Interviewer: The target is the iron-only hydrogenase system regulator from Bacillota.

Its sequence is: MAQGIFVVGILVDDRANHGPEVQSVLTRFGSTILSRNGIPDPTRSRGIITVTMQSEREDSEKLAAELQGIEGVRARVIHLGDALN

The starting minibinder is: MNDEDLVGPLARLRVDFYLNGKEFSVYVSIYLDKNGRPVYRIERIEGDEEPTPLERRIIEASFEVVVELLN

The two are predicted to dock like this:
Amino acid sequence: MAQGIFVVGILVDDRANHGPEVQSVLTRFGSTILSRNGIPDPTRSRGIITVTMQSEREDSEKLAAELQGIEGVRARVIHLGDALN
Amino acid sequence: MNDEDLVGPLARLRVDFYLNGKEFSVYVSIYLDKNGRPVYRIERIEGDEEPTPLERRIIEASFEVVVELLN
């Protein structure tokens, strides 16, 4: 069964109000997350996080769906390819 | 997004990526496209080793998804 590599982008409109909820979701998916990176928003009004996952596609879609269920949070997934091994 | 119509750069940043136990310093310039939306252009990637093709794609995809989200 092949796993894939996915990049999940996360935009948080108000980090003070919704950042803890985002972190809670990411913690639950932590076993599939290879890295997390913060990316500066030029306007400085929003939080931008990317996470790289090695997982089945279903897990990446579930993470994105859970994030999008949080008020003021948007998420997008890019599939990069299959994992080696 | 159309690189031919970019305005800027508005800023230059260093974004640090930690991938596979390696650290990469990614130098990016921020431009505006013709619709006033930010575009990140990777100028160079520095680190102790060259990024593998997969690591490079991860770095590139991170900025691509950011542009989608900021739209």

Every structure and outcome here comes from prediction rather than measurement.

What does the binder substitution Glu68→Asp do?

Designer: Glu68, on the binder's helix, only grazes the target's Arg76. The variant ranks about the same and is not kept. Asp68 forms a salt bridge with that arginine, but the charge pair apparently adds little.

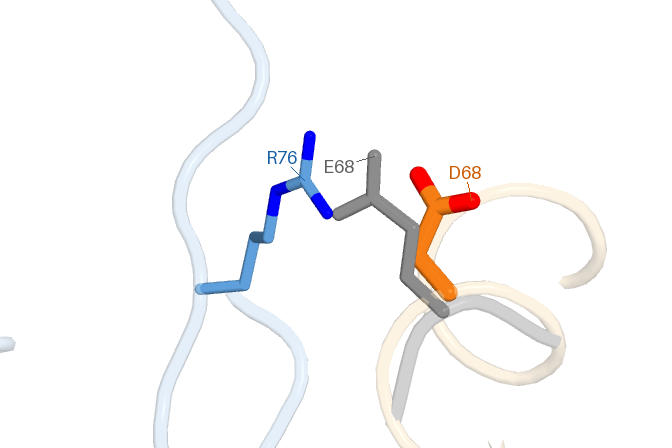
Glu68→Asp beside target Arg76, with the old side chain gray, the new one orange and the target blue. Dashes in these pictures mark polar contacts in a single prediction; the text counts only contacts that most of the models share.

Interviewer: What about Leu54→Ala/Asn71→Asp?

Designer: Leu54 on the helix brushes target Ile5, while Asn71, in the terminal loop, has no steady partner. The pair ranks lower than the starting design. The binder cannot be placed reliably, so contacts don't explain the drop.

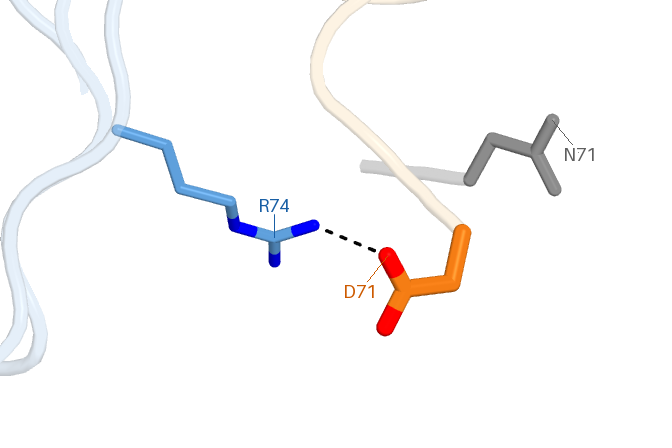
Asn71→Asp near target Arg74.

Interviewer: And Ser62→Asp?

Designer: Ser62, midway along the helix, rests against target Thr50. Predicted binding is essentially unchanged, so serine stays. Asp62 hydrogen-bonds to target Asn37 and Thr50, but the cost of partly burying a charge may cancel that gain.

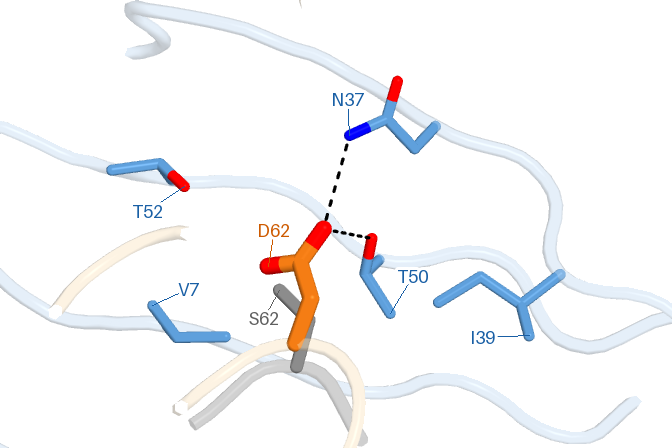
Ser62→Asp with target Asn37 and Thr50.

Interviewer: How does Ile30→Thr/Leu69→Phe fare?

Designer: Ile30, on the second strand, touches target Pro42. Leu69, on the helix, nestles between the target's Gly9–Leu11 and Arg74–Arg76 stretches. The change is expected to hurt, and no dependable pose emerges. Phenylalanine may fit that niche poorly, or threonine may weaken a nonpolar contact.

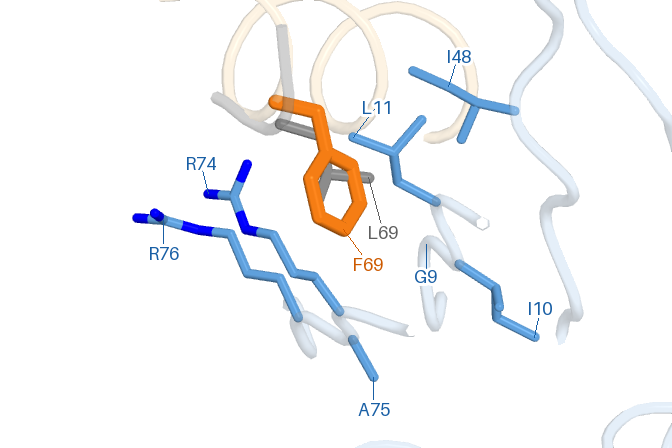
Leu69→Phe among target Gly9, Leu11, Arg74 and Arg76.

Interviewer: What happens with Asp16→Asn?

Designer: Asp16, on the first strand, lightly touches target Asn37. The ranking holds steady, and the substitution is set aside. Asparagine makes the same faint contact, suggesting that the charge matters little here.

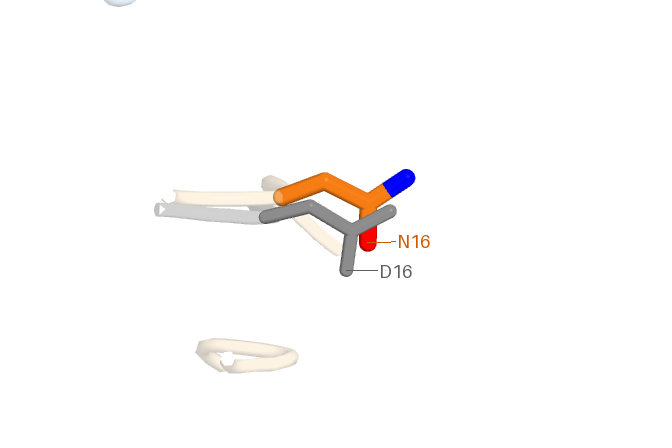
Asp16→Asn, with no target residue close enough to be drawn.

Interviewer: And Arg57→Trp/Ser62→Leu?

Designer: These helix residues meet target Leu80 and Thr50, respectively. Predicted binding is far weaker, with no trustworthy placement. A bulky ring at 57 or a larger, nonpolar group at 62 could disturb how the helix sits, but their effects can't be separated.

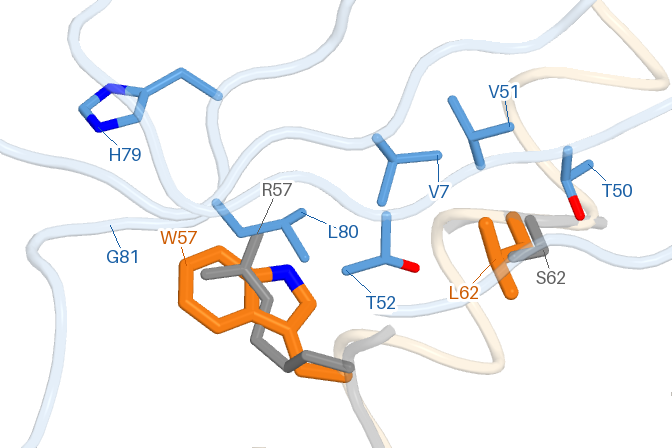
Arg57→Trp/Ser62→Leu with target Val7, Thr50 and Leu80.

Interviewer: What does Ser62→Asn give?

Designer: It again replaces the serine against target Thr50. This design ranks far higher and becomes the running best. Asn62 hydrogen-bonds to that threonine. Elsewhere, binder Asp16 gains a backbone hydrogen bond to target Asn37, and binder Val65 gains contact with target Val7 and Val8. The neutral amide probably supplies a polar partner without aspartate's charge penalty, letting the surrounding interface settle.

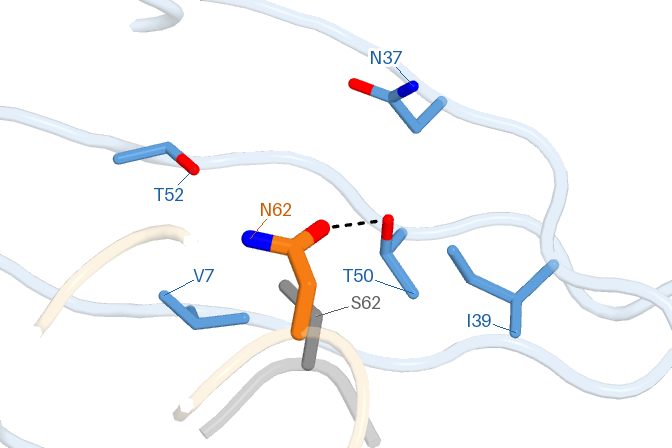
Ser62→Asn with target Val7, Asn37 and Thr50.

Interviewer: From there, what about Asn62→Asp/Phe63→Trp?

Designer: Asn62 bonds to target Thr50, and its helix neighbour Phe63 lies on target Ile39. The pair ranks far lower than the running best, and its pose is uncertain. Aspartate only matched serine earlier, so losing the amide plausibly contributes, and tryptophan may add crowding.

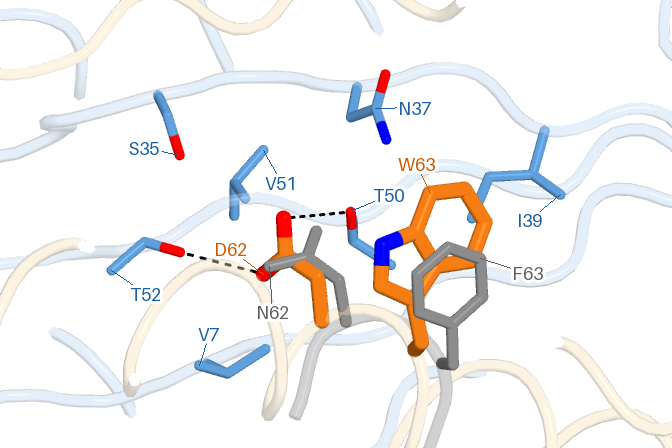
Asn62→Asp/Phe63→Trp with target Asn37, Ile39 and Thr50.

Interviewer: And Pro38→Leu/Asn62→Tyr?

Designer: Pro38, on the third strand, skims target Asp41, while Asn62 holds its bond to target Thr50. This is expected to hurt badly. There is no reliable complex to inspect, though tyrosine may simply be too large for the space asparagine occupies.

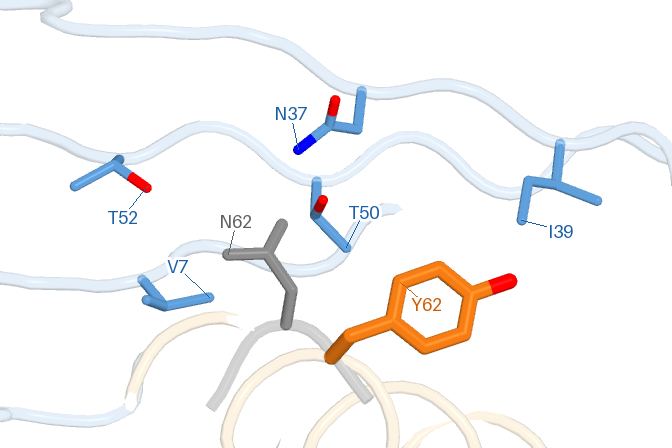
Asn62→Tyr with target Val7, Ile39 and Thr50.

Interviewer: How about Asn62→Ile/Leu70→Lys?

Designer: Along with the partner of target Thr50, this replaces Leu70, which meets target Asp41 and Ile48 at the end of the helix. Predicted binding is much weaker. Ile62 touches target Val7, Ile39 and Thr50, but its side chain cannot hydrogen-bond, and binder Asp16 loses its backbone bond. Lys70 forms a salt bridge with target Asp41 yet sits near the positive target Arg44. Lost hydrogen bonds and repulsion could both contribute.

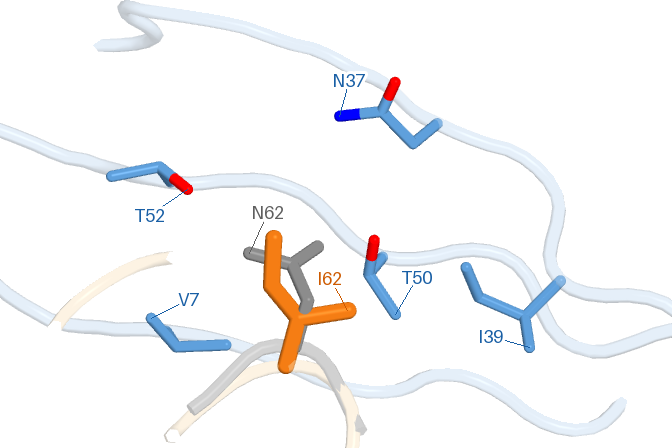
Asn62→Ile among target Val7, Ile39 and Thr50.

Interviewer: What comes of Ile30→Phe/Tyr40→Phe?

Designer: Ile30 contacts target Pro42. Tyr40, on the third strand, leans on target Ile39 and hydrogen-bonds to the backbone of target Pro40. The pair ranks higher, and both substitutions are carried forward. Phe30 still meets target Pro42, now joined by binder Leu70, while Phe40 has no steady target contact. Better nonpolar packing around that proline may outweigh the lost bond, though neither substitution can take the credit alone.

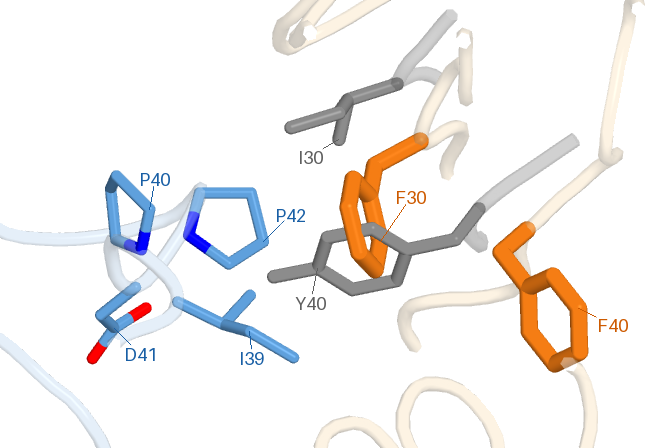
Ile30→Phe/Tyr40→Phe with target Ile39, Pro40 and Pro42.

Interviewer: And Ala11→Trp/Leu70→Asn?

Designer: Ala11, on the first strand, touches target Pro42, and Leu70 touches target Asp41, Pro42 and Ile48. Predicted binding weakens. Trp11 keeps the proline contact, while Asn70 trades leucine's packing for a hydrogen bond to target Arg44. Binder Val65 also leaves target Val7 and Val8. Other helix contacts appear, but seemingly don't make up for the lost packing.

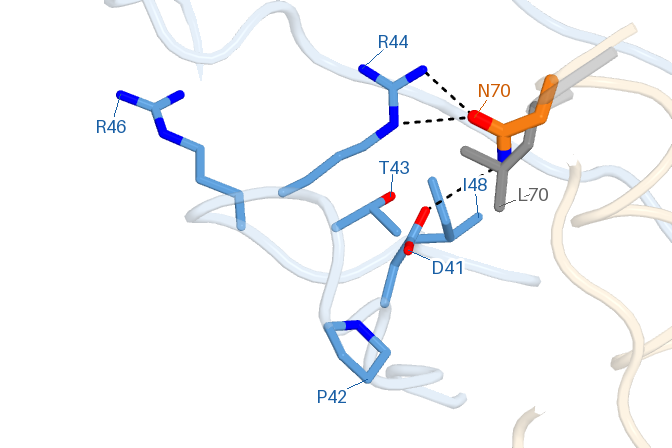
Leu70→Asn with target Asp41, Pro42, Arg44 and Ile48.

Interviewer: What about Ala61→Phe/Leu69→Tyr?

Designer: Ala61, on the helix, faces target Val7, Ile78 and Leu80. Leu69 fills its niche and makes a backbone hydrogen bond to target Arg74. The design ranks much lower and has no convincing pose. Either ring could hold a closely fitted helix away from the target's sheet.

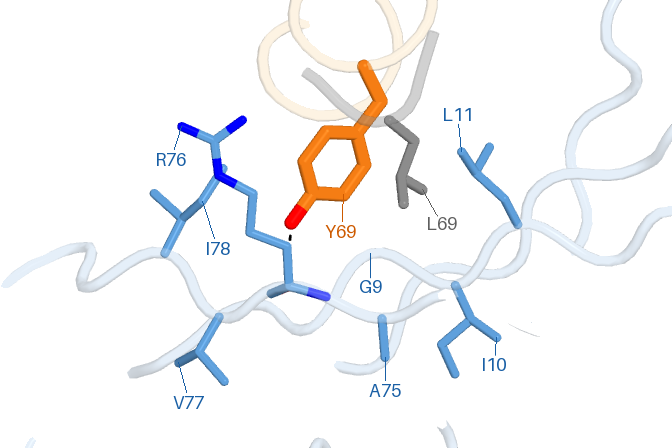
Leu69→Tyr with target Gly9, Leu11 and Arg76.

Interviewer: And Val65→Tyr?

Designer: Val65, on the same helix face, contacts target Val7, Val8, Gly9, Arg76 and Ile78. This substitution alone is expected to hurt greatly. The binder's placement becomes uncertain, probably because a space suited to compact valine cannot hold tyrosine.

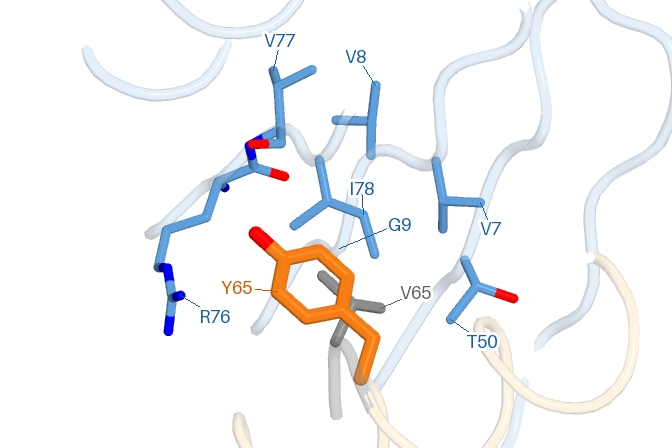
Val65→Tyr among target Val7, Gly9, Arg76 and Ile78.

Interviewer: How does Phe30→Tyr/Ala61→Met do?

Designer: Phe30 lies on target Pro42, and Ala61 on target Val7, Ile78 and Leu80. The variant ranks lower. Both new residues keep those partners, and binder Leu54 even gains target Leu80, so the contacts don't explain the result.

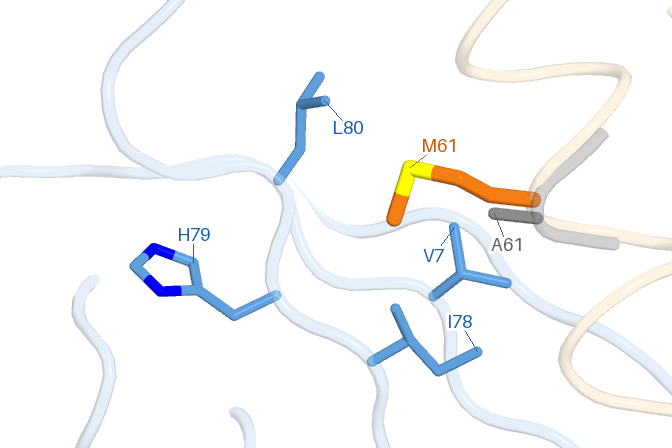
Ala61→Met with target Val7, Ile78 and Leu80.

Interviewer: What about Leu13→Val/Phe30→Ile?

Designer: Leu13, on the first strand, covers target Pro40, while Phe30 covers target Pro42. Binding is predicted to be weaker. The smaller residues still reach their prolines, and binder Phe40 picks up target Ile39, but binder Leu70 loses target Pro42. This target loop may prefer fuller hydrophobic cover, though the trial isolates neither position.

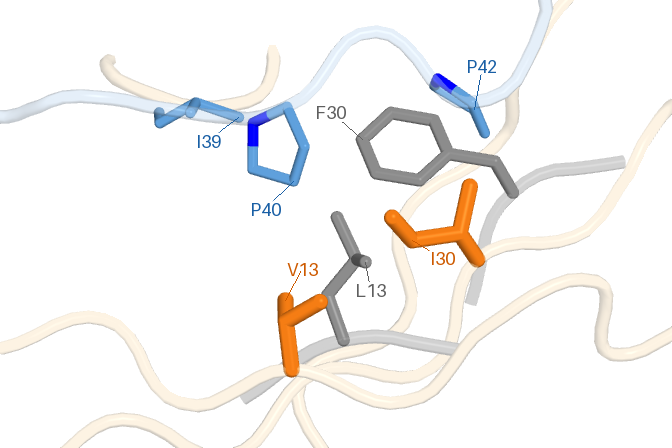
Leu13→Val/Phe30→Ile with target Ile39, Pro40 and Pro42.

Interviewer: And Tyr18→Asn?

Designer: Tyr18, on the first strand, just reaches target Ser35. The result is about level with the running best, which stays as it is. Asn18 brushes target Leu34 and Ser35, and binder Val65 loses target Val7. The ring seems dispensable at this edge.

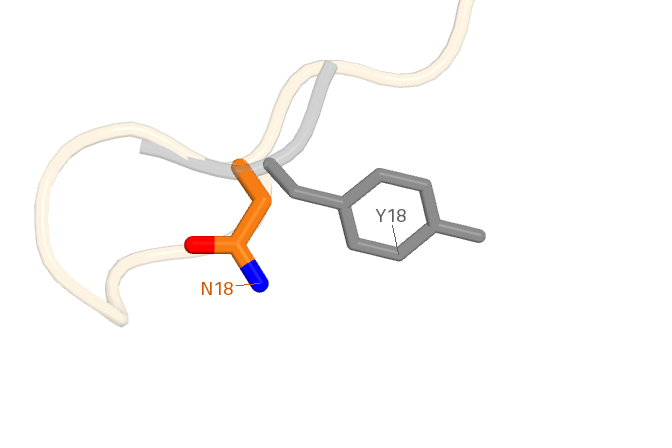
Tyr18→Asn, with no target residue near enough to be drawn.

Interviewer: What does Pro38→Ile/Glu68→Gln do?

Designer: In the running best, Pro38 grazes target Thr43 and Glu68 rests on target Ile78. Predicted binding is stronger, making this the new running best. Ile38 packs against that threonine, and Gln68 keeps the isoleucine contact. A β-branched residue suits a strand and may fill the gap better than proline, but removing the charge at 68 could also help.

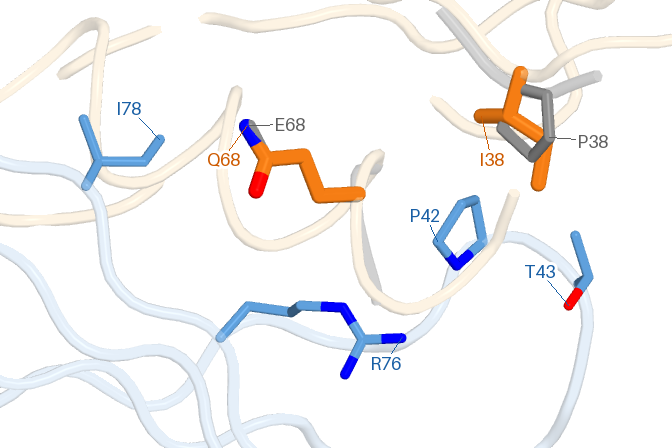
Pro38→Ile/Glu68→Gln with target Thr43, Arg76 and Ile78.

Interviewer: And Phe17→Asn/Arg57→Leu?

Designer: Phe17, on the first strand, lies against target Asn37, and Arg57 against target Leu80. The pair ranks far lower. Both replacements make only glancing contacts. Binder Tyr18 gains backbone hydrogen bonds to target Ser35 and Asn37, while binder Asp16 loses its own. The shorter side chains probably give up packing that the rearranged bonds cannot replace.

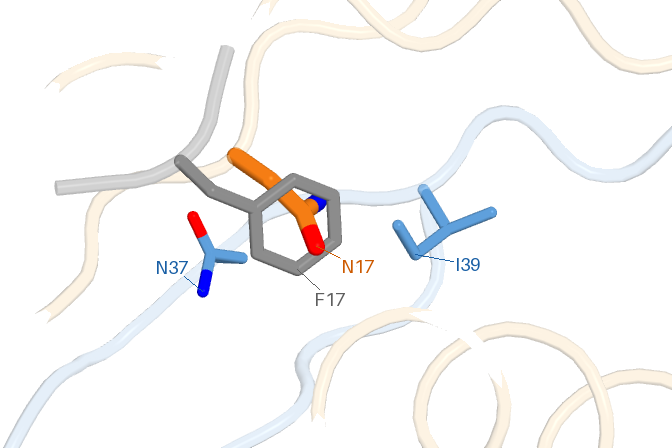
Phe17→Asn with target Asn37 and Ile39.

Interviewer: Which design is best overall?

Designer: The one carrying Ile30→Phe/Pro38→Ile/Tyr40→Phe/Ser62→Asn/Glu68→Gln. It ranks far higher than the start, and its interface is predicted with confidence.

Its sequence is: MNDEDLVGPLARLRVDFYLNGKEFSVYVSFYLDKNGRIVFRIERIEGDEEPTPLERRIIEANFEVVVQLLN

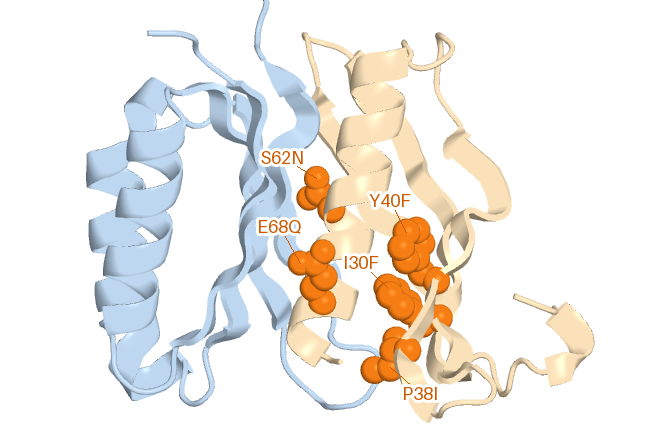
The whole final complex, with the target pale blue, the binder pale orange and side chains that differ from the start as orange spheres.

Interviewer: So what does this target want from a binder?

Designer: The predictions favor a helix that lays compact nonpolar side chains on the target's sheet: Ala61 against target Val7 and Leu80, Val65 over target Val7–Gly9, and Leu69 between the stretches around target Gly9 and Arg76. Binder Arg57, Ile58, Phe63 and Val66 extend that surface. Within it, they favor a modestly sized, neutral hydrogen-bonding partner for target Thr50. Asn62 fills that role and is the only gain traced to a single substitution.

Around the target's Pro40–Thr43 loop, they favor hydrophobic cover from binder Ala11, Leu13, Phe30, Ile38 and Leu70. Target Asn37 is met by binder Phe17 and a backbone bond from binder Asp16. These packing preferences are less certain because they rest on paired substitutions.

The predictions argue against tyrosine at binder position 65 and, again from pairs, against bulk at 61, aromatic rings at 69, large or nonpolar residues at 62, polar residues at 70, and shortening 17 and 57 together. An added salt bridge or hydrogen bond is not by itself expected to help, especially when it displaces close packing.